# Designing an antibody against a sugar transporter subunit

An arginine on a loop, long and positively charged, is a distinctive feature of one face of our target, the PTS sugar transporter subunit IIB from Bacillales. What should an antibody Fv offer this surface?

Target sequence: MNILLCCSAGMSTSLLVNKMEKAASEEGVNAKIQAVATTEVRNHINDVDVVLLGPQVRYLLNDIRKIGDEKGVPVDTINPMHYGSCNGKEVLKAAIQLIGK

Starting antibody: VH: QVQLVQSGAEVKKPGASVKVSCKAFGYTFTDYGIHWVRQAPGQGLEWVGWIDPEYGYTNYAQKFQGRVTMTRDTSISTAYMELSRLRSDDTAVYYCARLDYDTFALDIWGQGTMVTVSS VL: DIQMTQSPSSVSASVGDRVTIACRASESIDEALNWYQQRPGKAPQLLIYAVSKLHSGVPSRFSGSGSGTDFTLTINSLQPEDFATYYCQQGSDGLYTFGGGTKLEIK

Predicted starting complex, target first:
């Protein structure tokens, strides 16, 4: 499965991707996780199964959801308690739930 | 200017409750987290908990679980911390601080609210 | 819970000195290690985030380094406004923990 994170450019996104990759390996889940700026979503939308938005870009949810709807890709925000604590396991779990397994 | 402005000093008796406010200025209140940190006189910083103002999710330090409640009113860009069943060792300056989700750091702090608990 | 231990608890230094403050975590932590400065009677202020990245407006005489369990804050060419208490802080895995602080005093 291919997971796209949309956040502002920042250090926290790299840490979260690393934690999610570790959680995927531990759970035996085959997941590709990458992070991009919100302006790059259209460039990736054909290649991903889900898009998750960081808290600081939540105001773009409707705009990004329009892009996802064009390709049947679910888009939602990350639980801020999981984002703000860099909880990769819970963020990965949320992504899998949105995809429908 | 980006700032957090807290309510004034409080004097309370043991067993009472206190509610401290923290009003945000100069930024979108719901885009950042709000942490509460206290400092007893002459002591270091102690984390109490935090709230995400957009969704109202909270997380509290175990020491305060069951005695602290963090809330917000997004219409006035204000966060609140209420601490109940006060005791003398709750005497401290209580700070609110803004969590920057890009850095996981507390980048803006309120001026602090002194809470004195004395019999 | 992760314990953060700072050393020394206090240090006396002169303007122009180089000062190093240590912070040790009880277990390996991610790069979400921050440093705060608290001047007497004032609220803390963010100094460094992500181990080594200077917060906006912080002078370049401040630097941070470290990894795993061992982290340092260094002040090159100490200035009068640098006399304060310094705290390290970690915020990974849902818990936020401060070190005990290091008070920097003028000699």
């Amino acid at each position: 499965m291919n997971i796209l994170l949309c956040c502002s450019a920042g250090m926290s996104t790299s840490l979260l991707v690393n934690k999610m990759e570790k959680a995927a390996s531990e759970e035996g889940v085959n997941a590709k996780i990458q992070a991009v700026a919100t302006t790059e979503v259209r460039n990736h939308i054909n290649d991903v199964d889900v898009v998750l938005l960081g808290p600081q870009v939540r105001y773009l949810l409707n705009d990004i959801r329009k892009i996802g709807d064009e390709k049947g890709v679910p888009v939602d925000t990350i639980n801020p308690m999981h984002y703000g604590s860099c909880n990769g396991k819970e963020v990965l779990k949320a992504a899998i739930q949105l995809i429908g397994k | 200017q980006v700032q957090l402005v807290q309510s004034g000093a409080e004097v309370k008796k043991p067993g009472a409750s206190v509610k401290v406010s923290c009003k945000a200025f100069g930024y979108t209140f719901t885009d950042y987290g709000i942490h509460w940190v206290r400092q007893a006189p002459g002591q270091g910083l102690e984390w109490v908990g935090w709230i995400d103002p957009e969704y109202g999710y909270t997380n509290y330090a175990q020491k305060f679980q069951g005695r602290v409640t963090m809330t917000r009113d997004t219409s006035i860009s204000t966060a609140y911390m209420e601490l109940s069943r006060l005791r003398s060792d709750d005497t401290a300056v209580y700070y609110c601080a803004r969590l920057d989700y890009d850095t996981f750091a507390l980048d803006i702090w309120g001026q602090g609210t002194m809470v004195t608990v004395s019999s | 819970d992760i314990q953060m231990t700072q050393s020394p608890s206090s240090v006396s230094a002169s303007v122009g000195d180089r000062v190093t403050i240590a912070c040790r975590a009880s277990e390996s932590i991610d790069e979400a290690l921050n440093w705060y400065q608290q001047r007497p009677g004032k609220a803390p202020q963010l100094l460094i985030y992500a181990v080594s990245k200077l917060h906006s407006g912080v002078p370049s005489r401040f630097s941070g380094s470290g990894s795993g369990t061992d982290f340092t804050l260094t002040i090159n060419s100490l200035q009068p406004e640098d006399f304060a208490t310094y705290y390290c802080q970690q915020g990974s895995d849902g818990l936020y923990t401060f070190g005990g602080g290091t008070k920097l005093e003028i000699k």

Every structure and binding effect here is a computed estimate that experiments would have to confirm. HC and LC mark the antibody's heavy and light chains, each numbered sequentially. Each candidate is compared with the parent, the best design so far.

## Around the binding loops

Q: What happens with HC T58F, HC D102M and LC Y96N together?

A: They are expected to hurt. The replacements span CDR-H2, CDR-H3 and CDR-L3, but neither the starting antibody nor this candidate can be placed reliably on the target, so contacts offer no explanation.

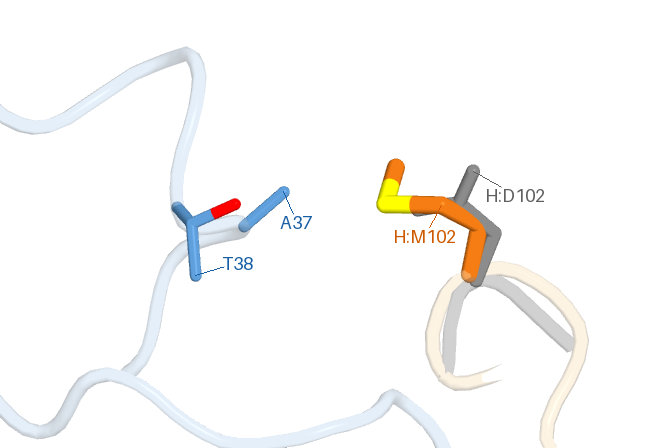
HC D102M near target Ala37 and Thr38, with the parent overlaid on the candidate's pose (old side chain gray, new orange, target blue). Each close-up shows one of several predicted models, with close polar atoms joined by dashes; the discussion ignores those that don't recur across predictions.

Q: What about HC N59Y alone?

A: Little change is expected, and the parent stays. The larger CDR-H2 side chain only grazes target Met81.

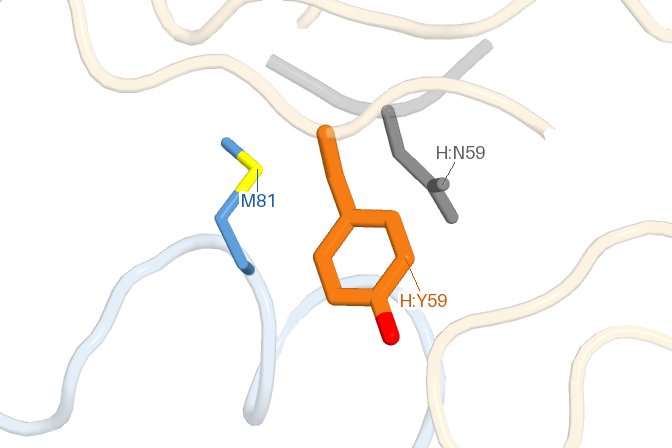
HC N59Y beside target Met81.

Q: Suppose we combine HC W50Y, HC D52Y and LC A50M?

A: This set is expected to hurt. CDR-H2 trades a tryptophan and an acid for tyrosines while CDR-L2 gains bulk, but no dependable pose emerges to show which matters.

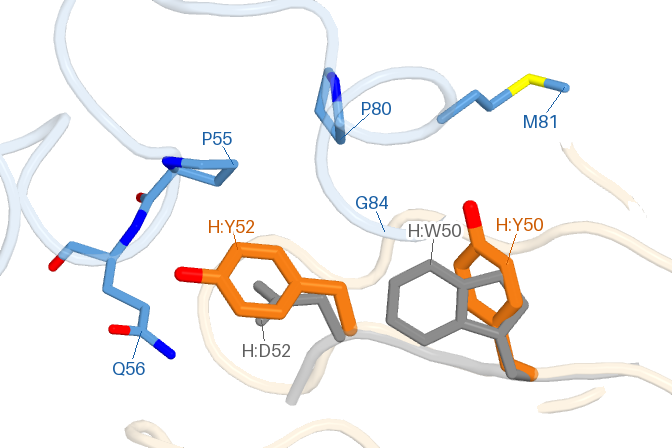
HC D52Y and W50Y near target Pro55, Gln56 and Pro80, with the parent overlaid on the candidate's pose.

Q: How do HC W50H, Y55M and F104Y fare?

A: They are expected to hurt. Aromatic residues change in both CDR-H2 and CDR-H3, and the antibody's placement remains too uncertain to interpret.

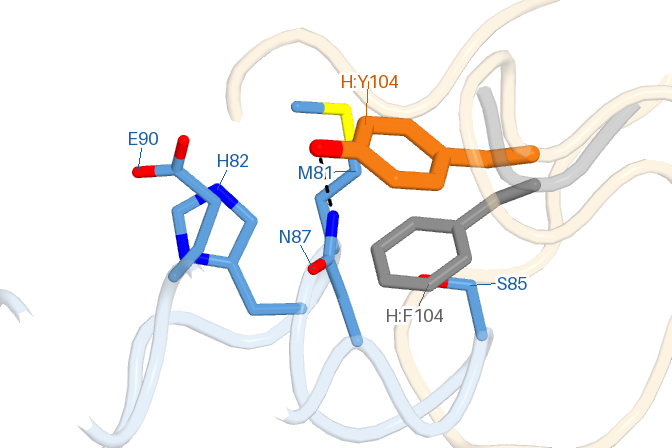
HC F104Y near target Met81, His82 and Ser85, with the parent overlaid on the candidate's pose.

Q: And LC G94F, in CDR-L3?

A: We expect it to hurt. Glycine allows backbone shapes that phenylalanine resists, but without a trustworthy pose that is only a possible cause.

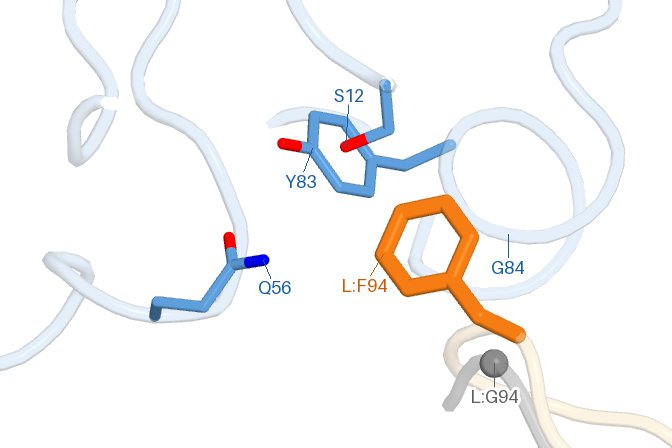
LC G94F near target Ser12, Gln56, Tyr83 and Gly84, with the parent overlaid on the candidate's pose.

Q: What does HC F104L do in CDR-H3?

A: It is expected to help greatly, and this candidate becomes the parent. With phenylalanine there was no reliable pose; now HC Leu104 nestles against target Ser12, Tyr83, Gly84 and Cys86. A branched aliphatic side chain plausibly fits where a rigid ring is too bulky.

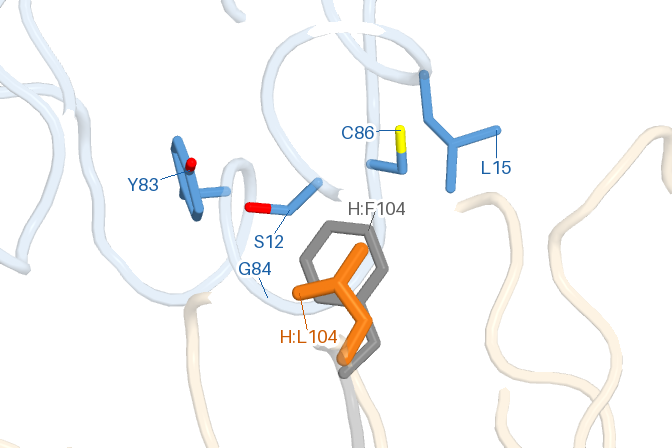
HC F104L among target Ser12, Leu15, Tyr83, Gly84 and Cys86.

## Beside target Arg58

Q: Does HC T30N make a difference?

A: It is predicted to be about neutral and is not kept. Both threonine and asparagine at this CDR-H1 position hydrogen-bond to target Arg58 through their backbone, which probably explains the indifference.

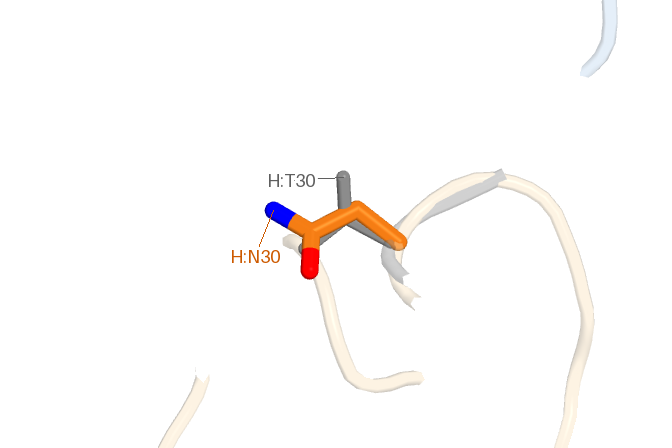
HC T30N, with no target residue close enough to be drawn.

Q: What follows from HC W50L, HC D52E and LC D93K?

A: Together they are expected to hurt badly. In the parent, HC Trp50 covers target Pro80, Met81 and Gly84, HC Asp52 meets target Pro80 and forms a salt bridge with Arg58, and LC Asp93 bonds backbone to backbone with target Ser85. The candidate has no reliable pose. A smaller hydrophobe, a longer acid or a reversed charge could each be responsible.

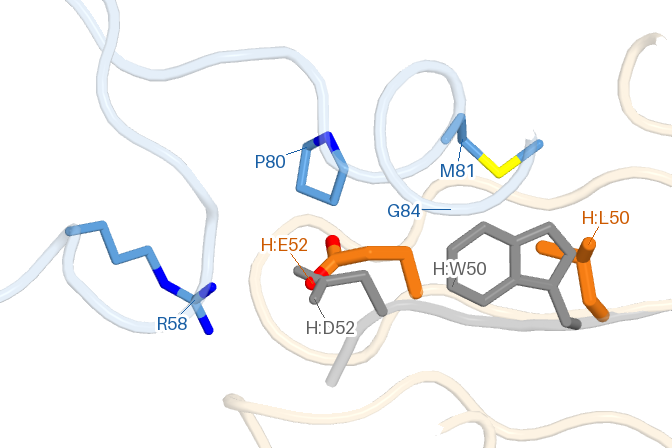
HC D52E and W50L with target Arg58, Pro80, Met81 and Gly84.

Q: How about HC E54Y, exchanging an acid for a ring?

A: This replacement is expected to help, and it is carried forward. The CDR-H2 glutamate lay against target Arg58 without forming a salt bridge, and tyrosine keeps the same partner. An aromatic face may suit arginine's flat, charged end better than a flexible acid that fails to pair with it.

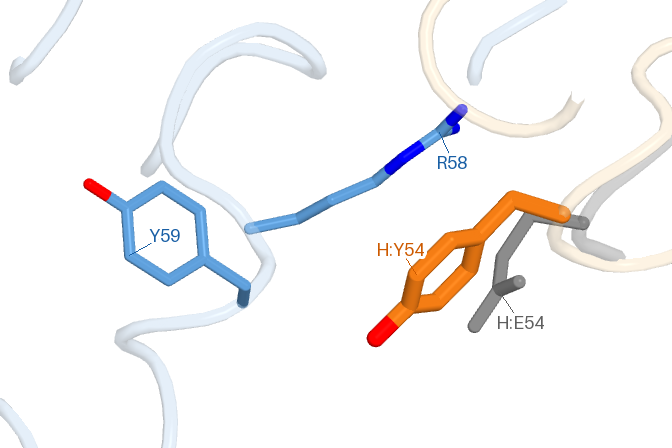
HC E54Y with target Arg58 and Tyr59.

## The light chain rim

Q: Where do LC E31K, K53N and L95T take us?

A: They are expected to help, and all three enter the parent. LC residue 31 skims target Leu15 before and after. LC Asn53 and Thr95 lightly touch target Met11 and Ser85, respectively, where their predecessors had no consistent partner. Meanwhile HC Leu104 loses a contact the parent made with target Met11, and LC Asp30 loses its salt bridge to target Lys19. These contacts do not explain the gain, and no single replacement can claim it.

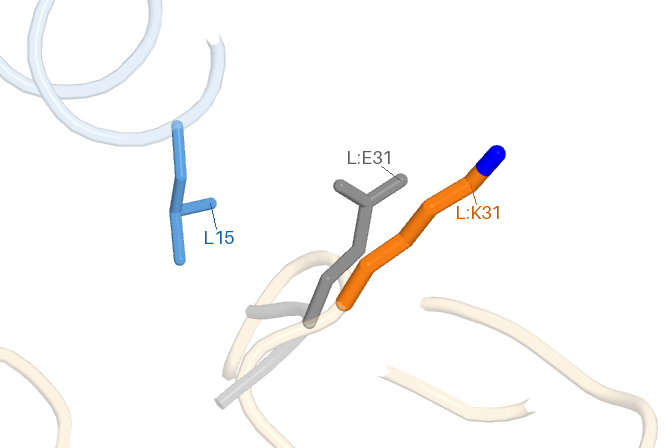
LC E31K beside target Leu15.

## The middle of CDR-H3

Q: What would you predict for HC Y101L?

A: It is expected to hurt severely. HC Tyr101 rests against target Pro55, Gln56, Tyr83 and Gly84, with a backbone hydrogen bond to Ser12. Leucine keeps all but the Gly84 contact, yet the effects spread: HC Asp52 loses its salt bridge to target Arg58, and HC Tyr55 lets go of target Arg58 and Thr77. New contacts from HC Leu99 to target Gly84 and LC Asp30 to target Asn18 apparently cannot compensate. The tyrosine may help seat the whole heavy chain.

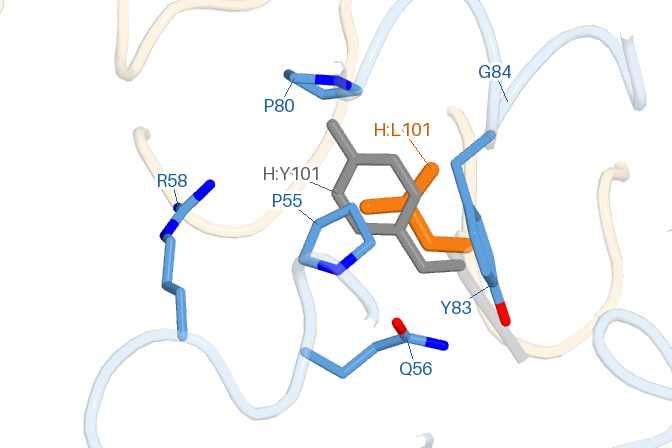
HC Y101L among target Pro55, Gln56, Arg58, Tyr83 and Gly84.

Q: What if HC Y101R comes with LC A32G and D93R?

A: The combination is expected to hurt greatly. The parent's HC Tyr101 packing, LC Ala32's faint touch on target Leu15, and LC Asp93's bonds to target Lys19 and Ser85 give way to an uncertain pose. Putting arginines near target Arg58 and Lys19 may cause repulsion, though the effects cannot be separated.

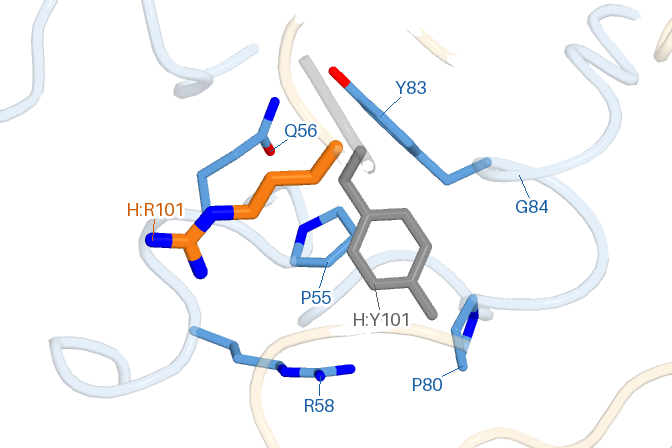
HC Y101R near target Pro55, Gln56, Arg58 and Tyr83, with the candidate overlaid on the parent's pose.

Q: And HC Y101F, HC D102N and LC S92N?

A: These are expected to hurt a great deal, conservative as they look. HC Phe101 retains the tyrosine's contacts, and LC Asn92 still hydrogen-bonds to target Lys19. HC Asn102 keeps the bonds to target Ser12 and Gln56 but drops the one to Ser8. Elsewhere, HC Tyr55 parts from target Arg58, and HC Leu104 from target Cys86. The missing carboxylate, a strong hydrogen-bond acceptor, is a reasonable suspect, but it is not tested alone.

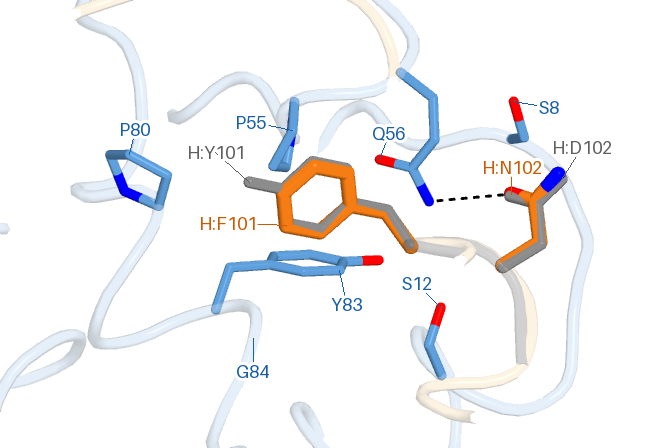
HC Y101F and D102N with target Ser8, Ser12, Gln56 and Tyr83.

Q: How does HC D102L do alongside LC D30R and G94F?

A: We expect this candidate to hurt binding sharply. In the parent, HC Asp102 bonds to target Ser8, Ser12 and Gln56, LC Asp30 brushes target Asn18 and Lys19, and the LC Gly94 backbone bonds to target Ser85. Afterward, no convincing pose remains. Leucine cannot make aspartate's side-chain hydrogen bonds, but LC G94F was unfavorable by itself earlier, so the blame may be shared.

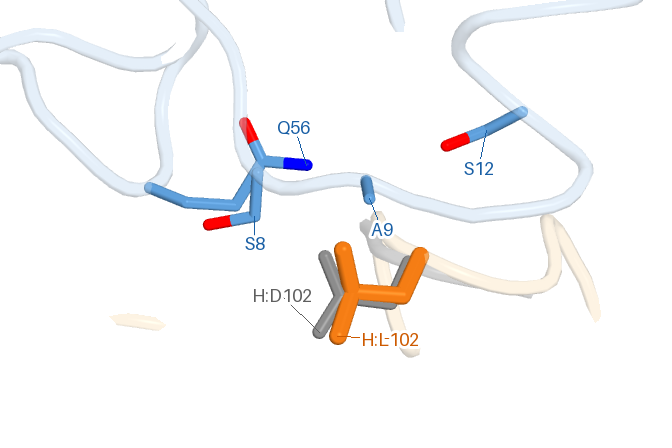
HC D102L with target Ser8, Ala9, Ser12 and Gln56.

## CDR-L3 and its neighbors

Q: What does an added acid do, as in LC S92D?

A: It is expected to hurt. Serine's hydrogen bond to target Lys19 becomes a salt bridge, but neighboring LC Asp93 loses its own bridge to that lysine. The acids seem to compete for one partner, so the extra charge buys no extra pairing.

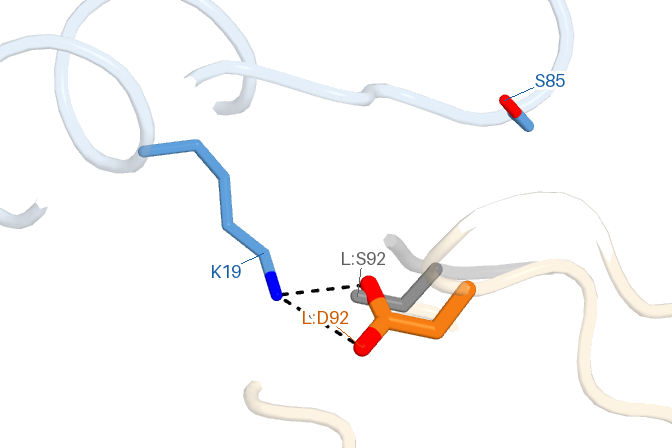
LC S92D with target Lys19 and Ser85.

Q: Suppose side chains shrink, through HC L104V, LC D93G and LC T95A?

A: The trimming is expected to hurt. HC Val104 keeps leucine's other contacts but no longer reaches target Tyr83. LC Gly93 gives up the salt bridge to target Lys19 and the backbone bond to Ser85, and LC Ala95 loses threonine's light touch on that serine. LC Gly94's bond and LC Tyr96's packing to target Ser85 also go, as does HC Tyr101's contact with target Gly84. Although LC Tyr49 gains target Met11, the fit appears to loosen overall.

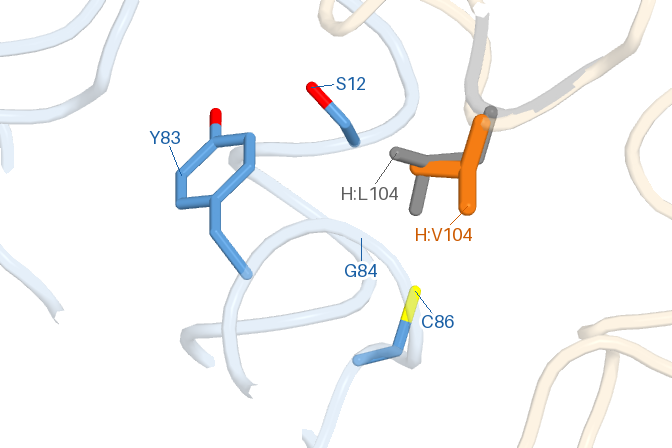
HC L104V among target Ser12, Tyr83, Gly84 and Cys86.

Q: What of LC T95S by itself?

A: Predicted binding is essentially unchanged, so the parent stays. Threonine's glancing contact with target Ser85 disappears, suggesting that it contributes little.

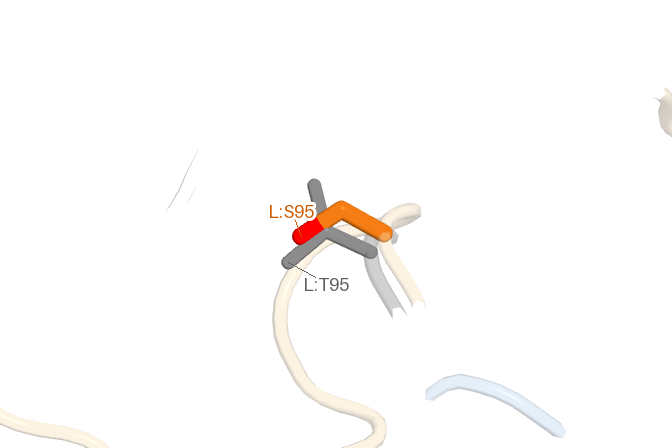
LC T95S, with no target residue close enough to be drawn.

## The whole interface

The best design carries HC E54Y and F104L with LC E31K, K53N and L95T. It has a confidently modelled interface and is predicted to bind far better than the start.

Its sequence: VH: QVQLVQSGAEVKKPGASVKVSCKAFGYTFTDYGIHWVRQAPGQGLEWVGWIDPYYGYTNYAQKFQGRVTMTRDTSISTAYMELSRLRSDDTAVYYCARLDYDTLALDIWGQGTMVTVSS VL: DIQMTQSPSSVSASVGDRVTIACRASESIDKALNWYQQRPGKAPQLLIYAVSNLHSGVPSRFSGSGSGTDFTLTINSLQPEDFATYYCQQGSDGTYTFGGGTKLEIK

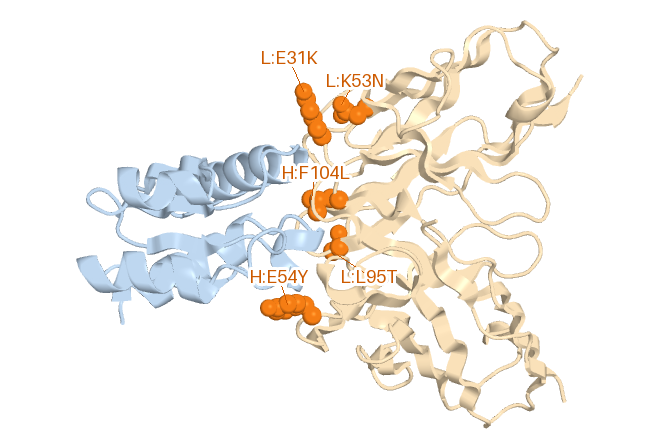
The final complex, with the target pale blue, the antibody pale orange and side chains that differ from the start as orange spheres.

So what does this target want? In CDR-H3, the predictions favor leucine at HC 104 against target Tyr83, Gly84 and Cys86, and tyrosine at HC 101 against target Pro55 and Gln56. Single replacements support both choices. Aspartate at HC 102, bonding to target Ser8, Ser12 and Gln56, is supported only by combined changes.

In CDR-H2, they favor tyrosine at HC 54 beside target Arg58, with HC Asp52 supplying the salt bridge and HC Trp50, Tyr55 and Tyr57 covering the patch around target Pro80. In CDR-L3, they favor one acid, LC Asp93, facing target Lys19 beside a neutral LC Ser92, while LC Gly94 and Tyr96 hold target Ser85.

HC 30 and LC 95 appear to tolerate small polar exchanges. The predictions argue against a ring at HC 104 or LC 94, leucine at HC 101, and a second acid competing for target Lys19.